The binder covered a patch of the Roadblock/LAMTOR2 domain-containing protein from Streptosporangium saharense made up of a helix face and a neighbouring loop. The helix face ran from a glutamate and a glutamine, through a nonpolar stretch of alanines and leucines, to an arginine-rich end. The loop presented an aspartate, a glycine and a leucine.

Target sequence: MELRDEVRQEMARLRERIPDVDGSVVCSADGLTIASDMDGGFAEQTGALSSALLALSRRMANMTGKGAFEETLVSAGEGYAVLYAAGPKIVLTVLARPGTNLGLLRLEGRKTAANLAAITSRVWTTQ

Starting design, a 78-residue minibinder: SSKKRIRKVIIGKNGRVRGKFSPDERAVLELVKRRAKNMAKVWRKTPDEQILEAWAAGIIADVALEDPDLEVEVEIRD

Structure prediction before any mutation:
């Protein structure tokens, strides 16, 4: 099974578990989109923006002595974008509708990120 | 000495990187080149001026994480 297919399976499982998720993007920490299930044509831009936001968030966590980055929540008028580090090189971005259960979203997002980290570490290890 | 090293970096929208780095800053240079190459790929598909500031900020943040005593000043040009 190819890497992208395993990534897409994890993204699909997240949407099944959390109906309020209306899209997600998995990208490299340096800005290339690996997979996306968001509507519209903004997957590449979302990946680029997510990688930059991850870098800034990691810098902030380090500067303030809080340690390793875990998540960033962007709360907006029509929903949320939540970023998770999936290991050192991968970003998971989850888009959710307003009114989502944030506790459940964070729990499932962290689980999805951990699974993605495991999936992608096999590729980095063999390459 | 506790002085911070400062490097000026010019990045073309085609992904070319110009700047002077010392030999022991190779990891930083490769990090900047990788981000610049990826920026160029995104720019070619979707030229959106609003994301360029985010790309510059991401480069600066990555460099600070890689080498805390090094600071880059990033300018993106045509």
């Amino acid at each position: 099974m190819e890497l992208r297919d395993e990534v897409r399976q994890e993204m699909a499982r997240l949407r099944e578990r959390i109906p309020d998720v209306d899209g997600s993007v998995v990208c490299s920490a340096d800005g290339l989109t690996i997979a996306s299930d968001m509507d519209g044509g903004f997957a590449e831009q979302t990946g680029a923006l997510s990688s930059a936001l991850l870098a800034l968030s990691r810098r902030m966590a380090n500067m303030t002595g809080k340690g390793a980055f875990e998540e960033t929540l962007v709360s907006a008028g029509e929903g949320y974008a939540v970023l998770y580090a999936a290991g050192p090189k991968i970003v998971l971005t989850v888009l959710a509708r307003p009114g989502t259960n944030l506790g459940l979203l964070r729990l499932e997002g962290r689980k999805t990120a951990a699974n993605l980290a495991a999936i992608t570490s096999r590729v980095w290890t063999t390459q | 000495s506790s002085k911070k090293r400062i490097r000026k970096v010019i990045i073309g929208k085609n992904g070319r990187v110009r700047g002077k780095f010392s030999p022991d800053e190779r990891a930083v240079l490769e990090l900047v080149k990788r981000r610049a190459k990826n920026m160029a790929k995104v720019w070619r598909k979707t030229p959106d001026e609003q994301i360029l500031e985010a790309w510059a900020a991401g480069i600066i943040a990555d460099v600070a994480l890689e080498d805390p005593d090094l600071e880059v000043e990033v300018e993106i040009r045509d």

The binder's first helix lay along target loop A29 to L32 and reached target E44 and Q45, while its second helix followed the target helix from A48 to N62. All structures and binding changes described here came from computational prediction, and none was measured. Each variant was made from, and compared with, the best design so far, called the baseline. Swaps always refer to binder residues.

## Variant 1: G58S

G58S, in the second helix, was predicted to leave binding about the same. The glycine had only grazed target A52 and A55, whereas the serine packed against A52. Elsewhere, binder M39 gained packing with target A48 and binder K45 with target E44, while binder W55 lost its packing with A48. These shifts may have offset one another, and the swap was not kept.

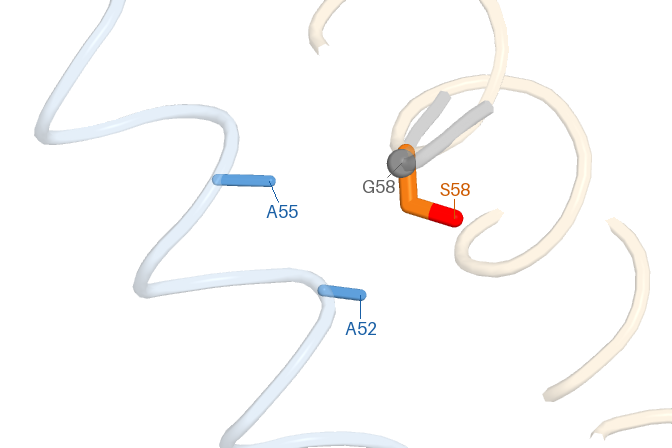
G58S beside target A52 and A55, with the old side chain in gray, the new one in orange and target residues in blue. Dashes in these pictures mark polar contacts in a single prediction; a bond that most other predictions lack is treated as absent in the text.

## Variant 2: K41F, K45R, A64V

Together, K41F and K45R in the first helix and A64V in the second were predicted to diminish binding. In the baseline, K41 had brushed target L32, K45 had formed a salt bridge with target E44, and A64 had rested against target R59. The variant could not be placed reliably on the target, and no single swap could be blamed. The starting design remained the baseline.

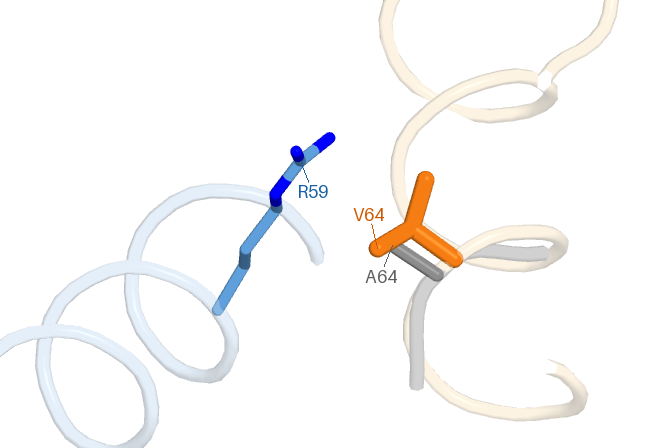
A64V shown with target R59.

## Variant 3: G58E

The second-helix swap G58E was predicted to diminish binding and was dropped. No dependable arrangement of the complex emerged, but the original glycine had sat close to target A52 and A55. Since serine had been tolerated, this nonpolar spot probably had room for a small side chain but not for a long, charged one that is costly to remove from water.

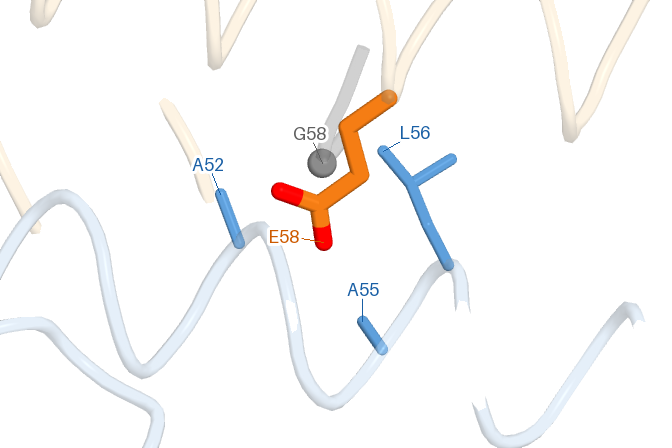
G58E with target A52, A55 and L56.

## Variant 4: N38M

N38M, in the first helix, was predicted to diminish binding. The asparagine had hydrogen-bonded to both the backbone and the side chain of target D30. A methionine side chain cannot donate such bonds, which plausibly explained the loss, although the variant's position on the target was too uncertain to show its contacts. N38 was retained.

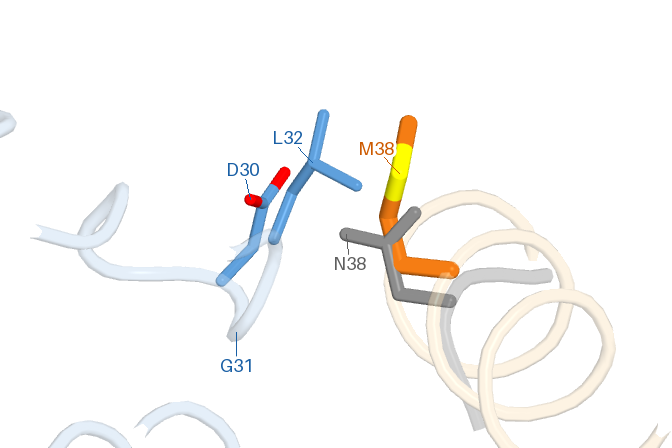
N38M next to target D30, G31 and L32.

## Variant 5: N38H, I60E, L65D

Combining N38H in the first helix with I60E and L65D in the second was predicted to diminish binding. Beforehand, N38 had bonded to target D30, I60 had lightly touched target R59, and L65 had packed against target R58, R59 and N62. Acidic side chains might seem suited to those arginines, but no trustworthy model of the complex supported such pairing. The effects could not be separated, and all three swaps were discarded.

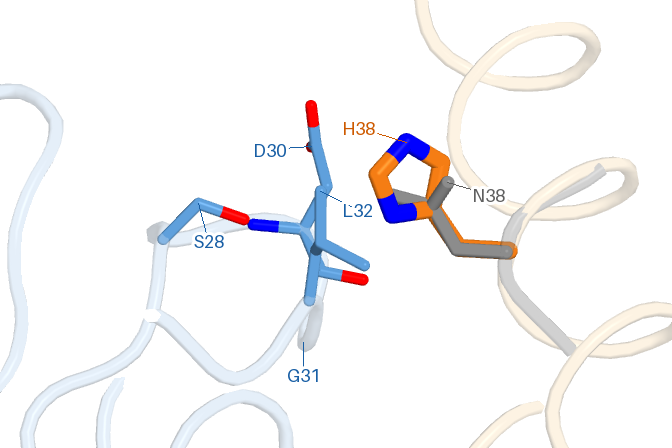
N38H with target S28, D30, G31 and L32.

## Variant 6: R26P

Predicted binding was essentially unchanged by R26P, near the start of the first helix. The arginine had made no lasting contact with the target, and proline is often tolerated in a helix's first turn. The variant's placement was uncertain, however, so the result did not establish that the interface was preserved. The baseline stayed as it was.

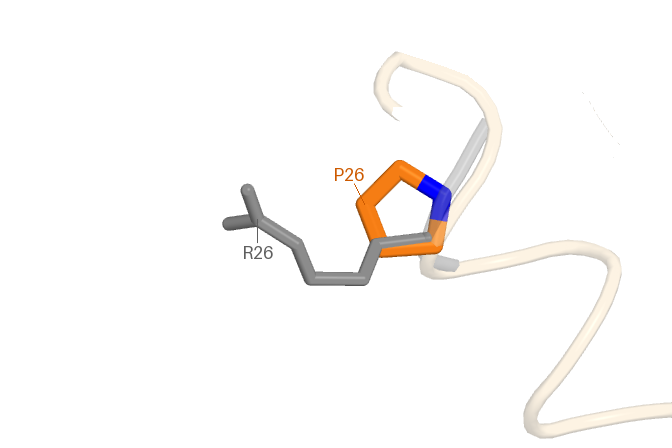
R26P, with no target residue near enough to be drawn.

## Variant 7: N38W

The swap N38W, in the first helix, was predicted to diminish binding and was not adopted. The binder had no well-defined position on the target. As with methionine, the likely cause was loss of the asparagine's hydrogen bonds to target D30, and the bulky indole may also have crowded the loop.

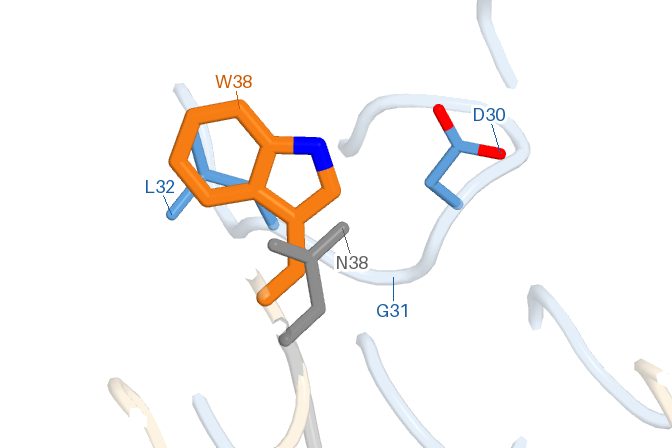
N38W beside target D30, G31 and L32.

## Variant 8: L65D

On its own, L65D at the end of the second helix was predicted to make little difference to binding. The leucine's packing against target R58, R59 and N62 disappeared, and the aspartate found no stable partner despite the nearby positive charges. This edge of the interface therefore seemed to contribute little, hinting that N38H, I60E or the combination had caused the loss in variant 5. Leucine stayed in the baseline.

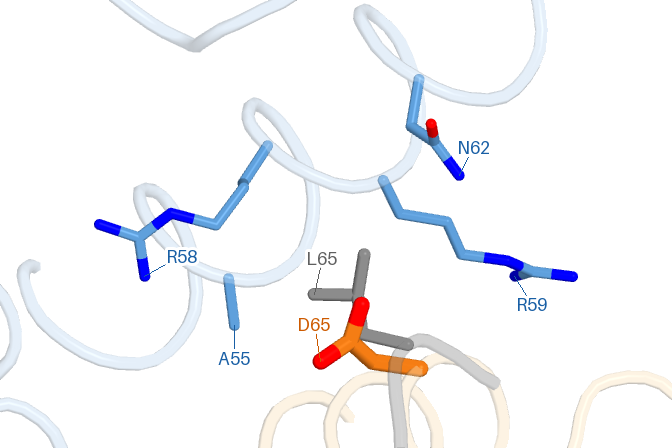
L65D with target A55, R58, R59 and N62.

## Variant 9: W55F

W55F, in the second helix, was predicted to boost binding. Phenylalanine packed against target G31 and A48, as tryptophan had, and new packing appeared between binder I51 and target E44 and between binder A54 and target A48. Glycine and alanine offer a shallow surface on which an aromatic ring can lie, and the smaller ring may have let the helix settle closer. This variant became the baseline.

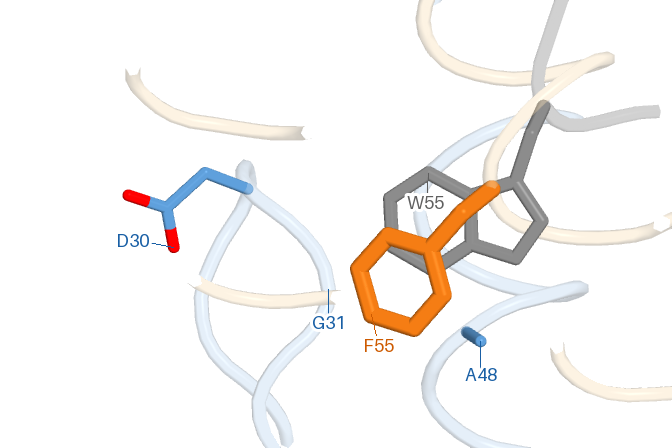
W55F with target D30, G31 and A48.

## Variant 10: L29E, P47K, E53D, L70I

The swaps L29E (first helix), P47K (loop between the helices), E53D (second helix) and L70I (third strand) were together predicted to boost binding greatly. None of these positions held a persistent target contact before or after. Nearby, binder K41 gained packing with target L32, and binder K45 and T46 with target E44, while binder I51 lost its packing with E44.

The benefit was probably indirect, perhaps through a change in how the end of the first helix sat, but it could not be assigned to any one swap. All four were carried forward alongside W55F.

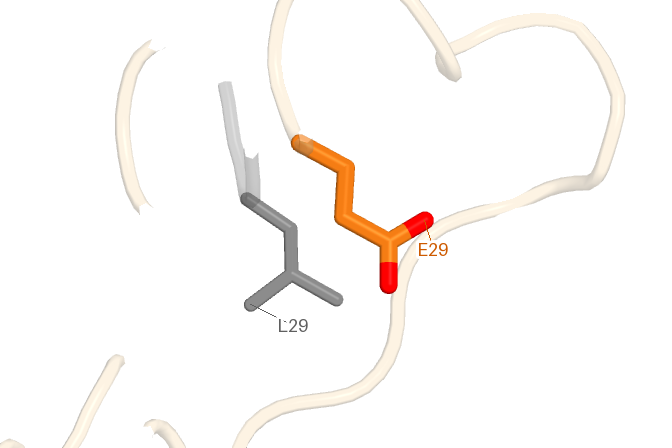
L29E, which had no target residue within drawing range.

## Variant 11: I60V

With I60V in the second helix, predicted binding held about steady. Isoleucine and valine both merely skimmed target R59, so trimming a methyl-sized piece from this side chain apparently removed nothing the interface relied on. The baseline was unchanged.

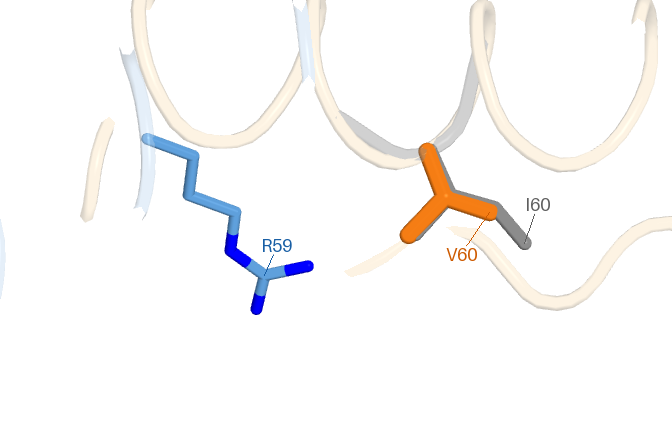
I60V shown with target R59.

## Variant 12: V32I

V32I, in the first helix, was predicted neither to boost nor to diminish binding appreciably. Neither side chain engaged the target consistently, and the binder seemed able to accommodate either of these similar branched residues. Valine was kept.

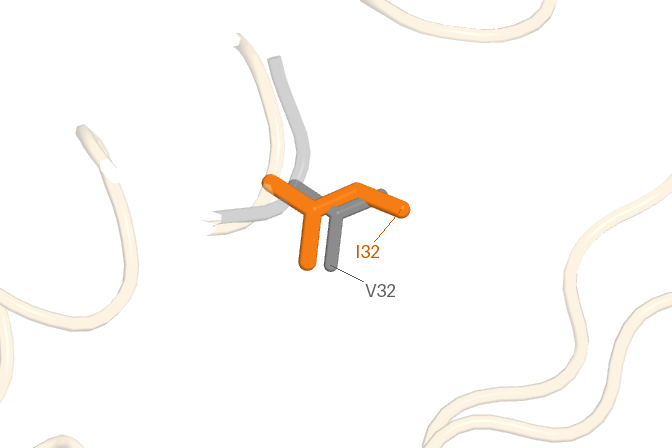
V32I, with no target residue close enough to appear.

## Variant 13: R26V, I60V, V63A

R26V in the first helix, with I60V and V63A in the second, was predicted to boost binding. Binder positions 26 and 63 had no sustained target contact in either design, and position 60 still only grazed target R59, so the contacts did not explain the gain. Because I60V alone had been neutral, the improvement presumably required at least one of the other swaps. All three entered the baseline.

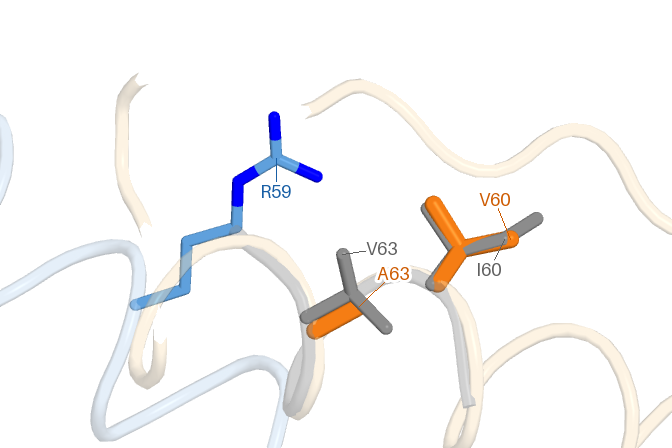
I60V and V63A with target R59.

## Variant 14: V42I, K45A, A61E

V42I and K45A in the first helix, combined with A61E in the second, were predicted to diminish binding sharply. V42 had lain at the fringe of target G31, L32 and E44, K45 had packed and formed a salt bridge with target E44, and A61 had nestled against target A55 and L56. The variant gave no reliable bound structure.

Alanine could not maintain the salt bridge, and glutamate would have brought charge and bulk to a close nonpolar contact. Either could have contributed, though neither was tested alone. The set was rejected.

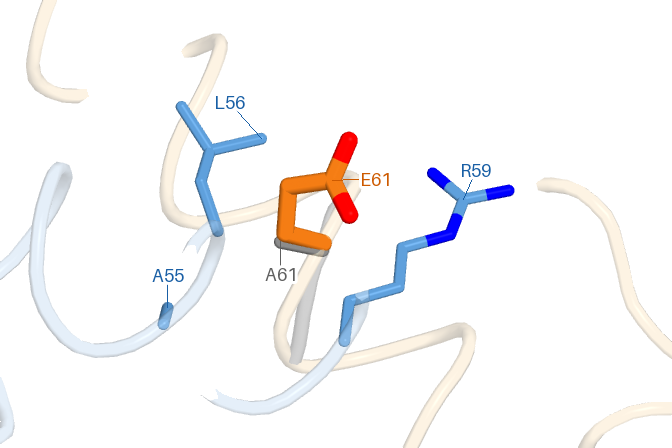
A61E laid onto the earlier design's pose, with target A55, L56 and R59.

## Variant 15: R35Y, N38H, K41A

The first-helix swaps R35Y, N38H and K41A were predicted to diminish binding severely. Tyrosine preserved the arginine's hydrogen bond to the backbone of target A29 and its packing against target D30, but lost the hydrogen bond to target S51. Histidine kept the asparagine's bonds to D30 and its packing with target L32, and also packed against D30. Alanine scarcely reached L32, where the lysine had packed.

Many contacts thus survived despite the large drop. The lost S51 bond, thinner coverage of L32 and reduced positive charge near the acidic loop were all possible causes, and a cost from histidine could not be excluded. None of the swaps was kept.

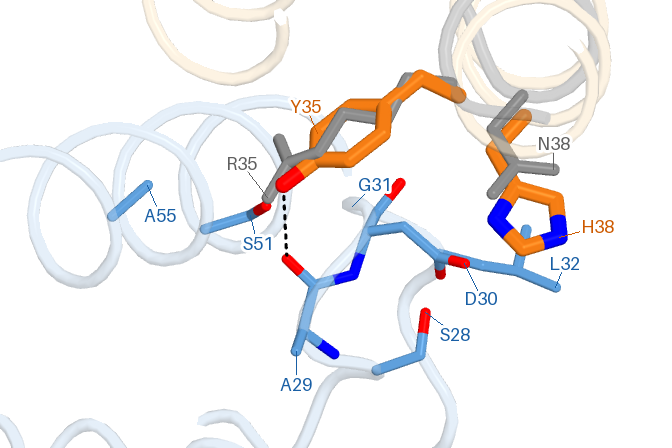
R35Y and N38H with target loop residues S28 to L32, S51 and A55.

## Variant 16: D48T, F55M, A61M

D48T in the loop between the helices, with F55M and A61M in the second helix, was predicted to diminish binding greatly. D48 had hydrogen-bonded to and packed against target Q45, F55 had covered target G31 and A48, and A61 had fitted against target A55 and L56. The new contacts could not be modelled with confidence. A disturbed bond to Q45, loss of the flat ring or crowding at binder position 61 might each have mattered. The baseline was retained.

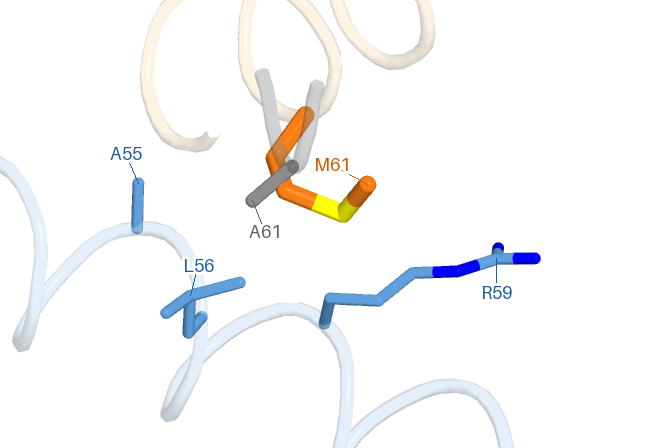
A61M with target A55, L56 and R59.

## The final design and the target's preferences

The best design was variant 13, which carried R26V, L29E, P47K, E53D, W55F, I60V, V63A and L70I. It was predicted to bind far better than the starting design, and its interface was modelled with moderate confidence.

Final sequence: SSKKRIRKVIIGKNGRVRGKFSPDEVAVEELVKRRAKNMAKVWRKTKDEQILDAFAAGIVADAALEDPDIEVEVEIRD

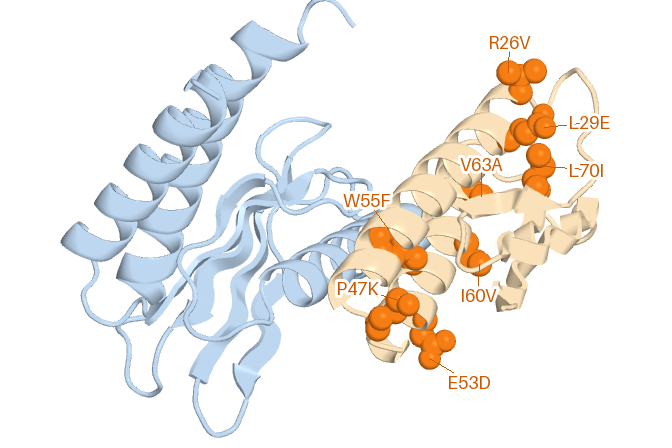
The whole final complex, with the target in pale blue, the binder in pale orange and side chains that differ from the start as orange spheres.

At the target loop, the predictions favored hydrogen-bond donors and positive charge. Binder R34 formed a salt bridge with target D30, binder R35 bonded to target A29 and S51, and binder N38 bonded to D30 while joining binder K41 against target L32. The evidence was clearest for N38, where methionine and tryptophan each diminished predicted binding. At target E44 and Q45, the favored design kept polar partners in binder K45, T46 and D48, although their individual contributions were not isolated.

Along the nonpolar middle of the site, the predictions favored phenylalanine over tryptophan at binder position 55, and glycine or serine over glutamate at 58. Alanine appeared to suit position 61, since both multiple-swap variants that enlarged it fared far worse. The arginine-rich end was more forgiving: binder A64 and L65 packed there, but aspartate at 65 brought neither a gain nor a clear loss. Binder K4 remained near the like charge of target R59, a possible but untested liability.

Overall, the predictions favored preserving the polar network around target D30 and avoiding bulk or charge opposite target A52, A55 and L56. They also rewarded combined swaps at positions with little or no target contact, which gave the largest improvement.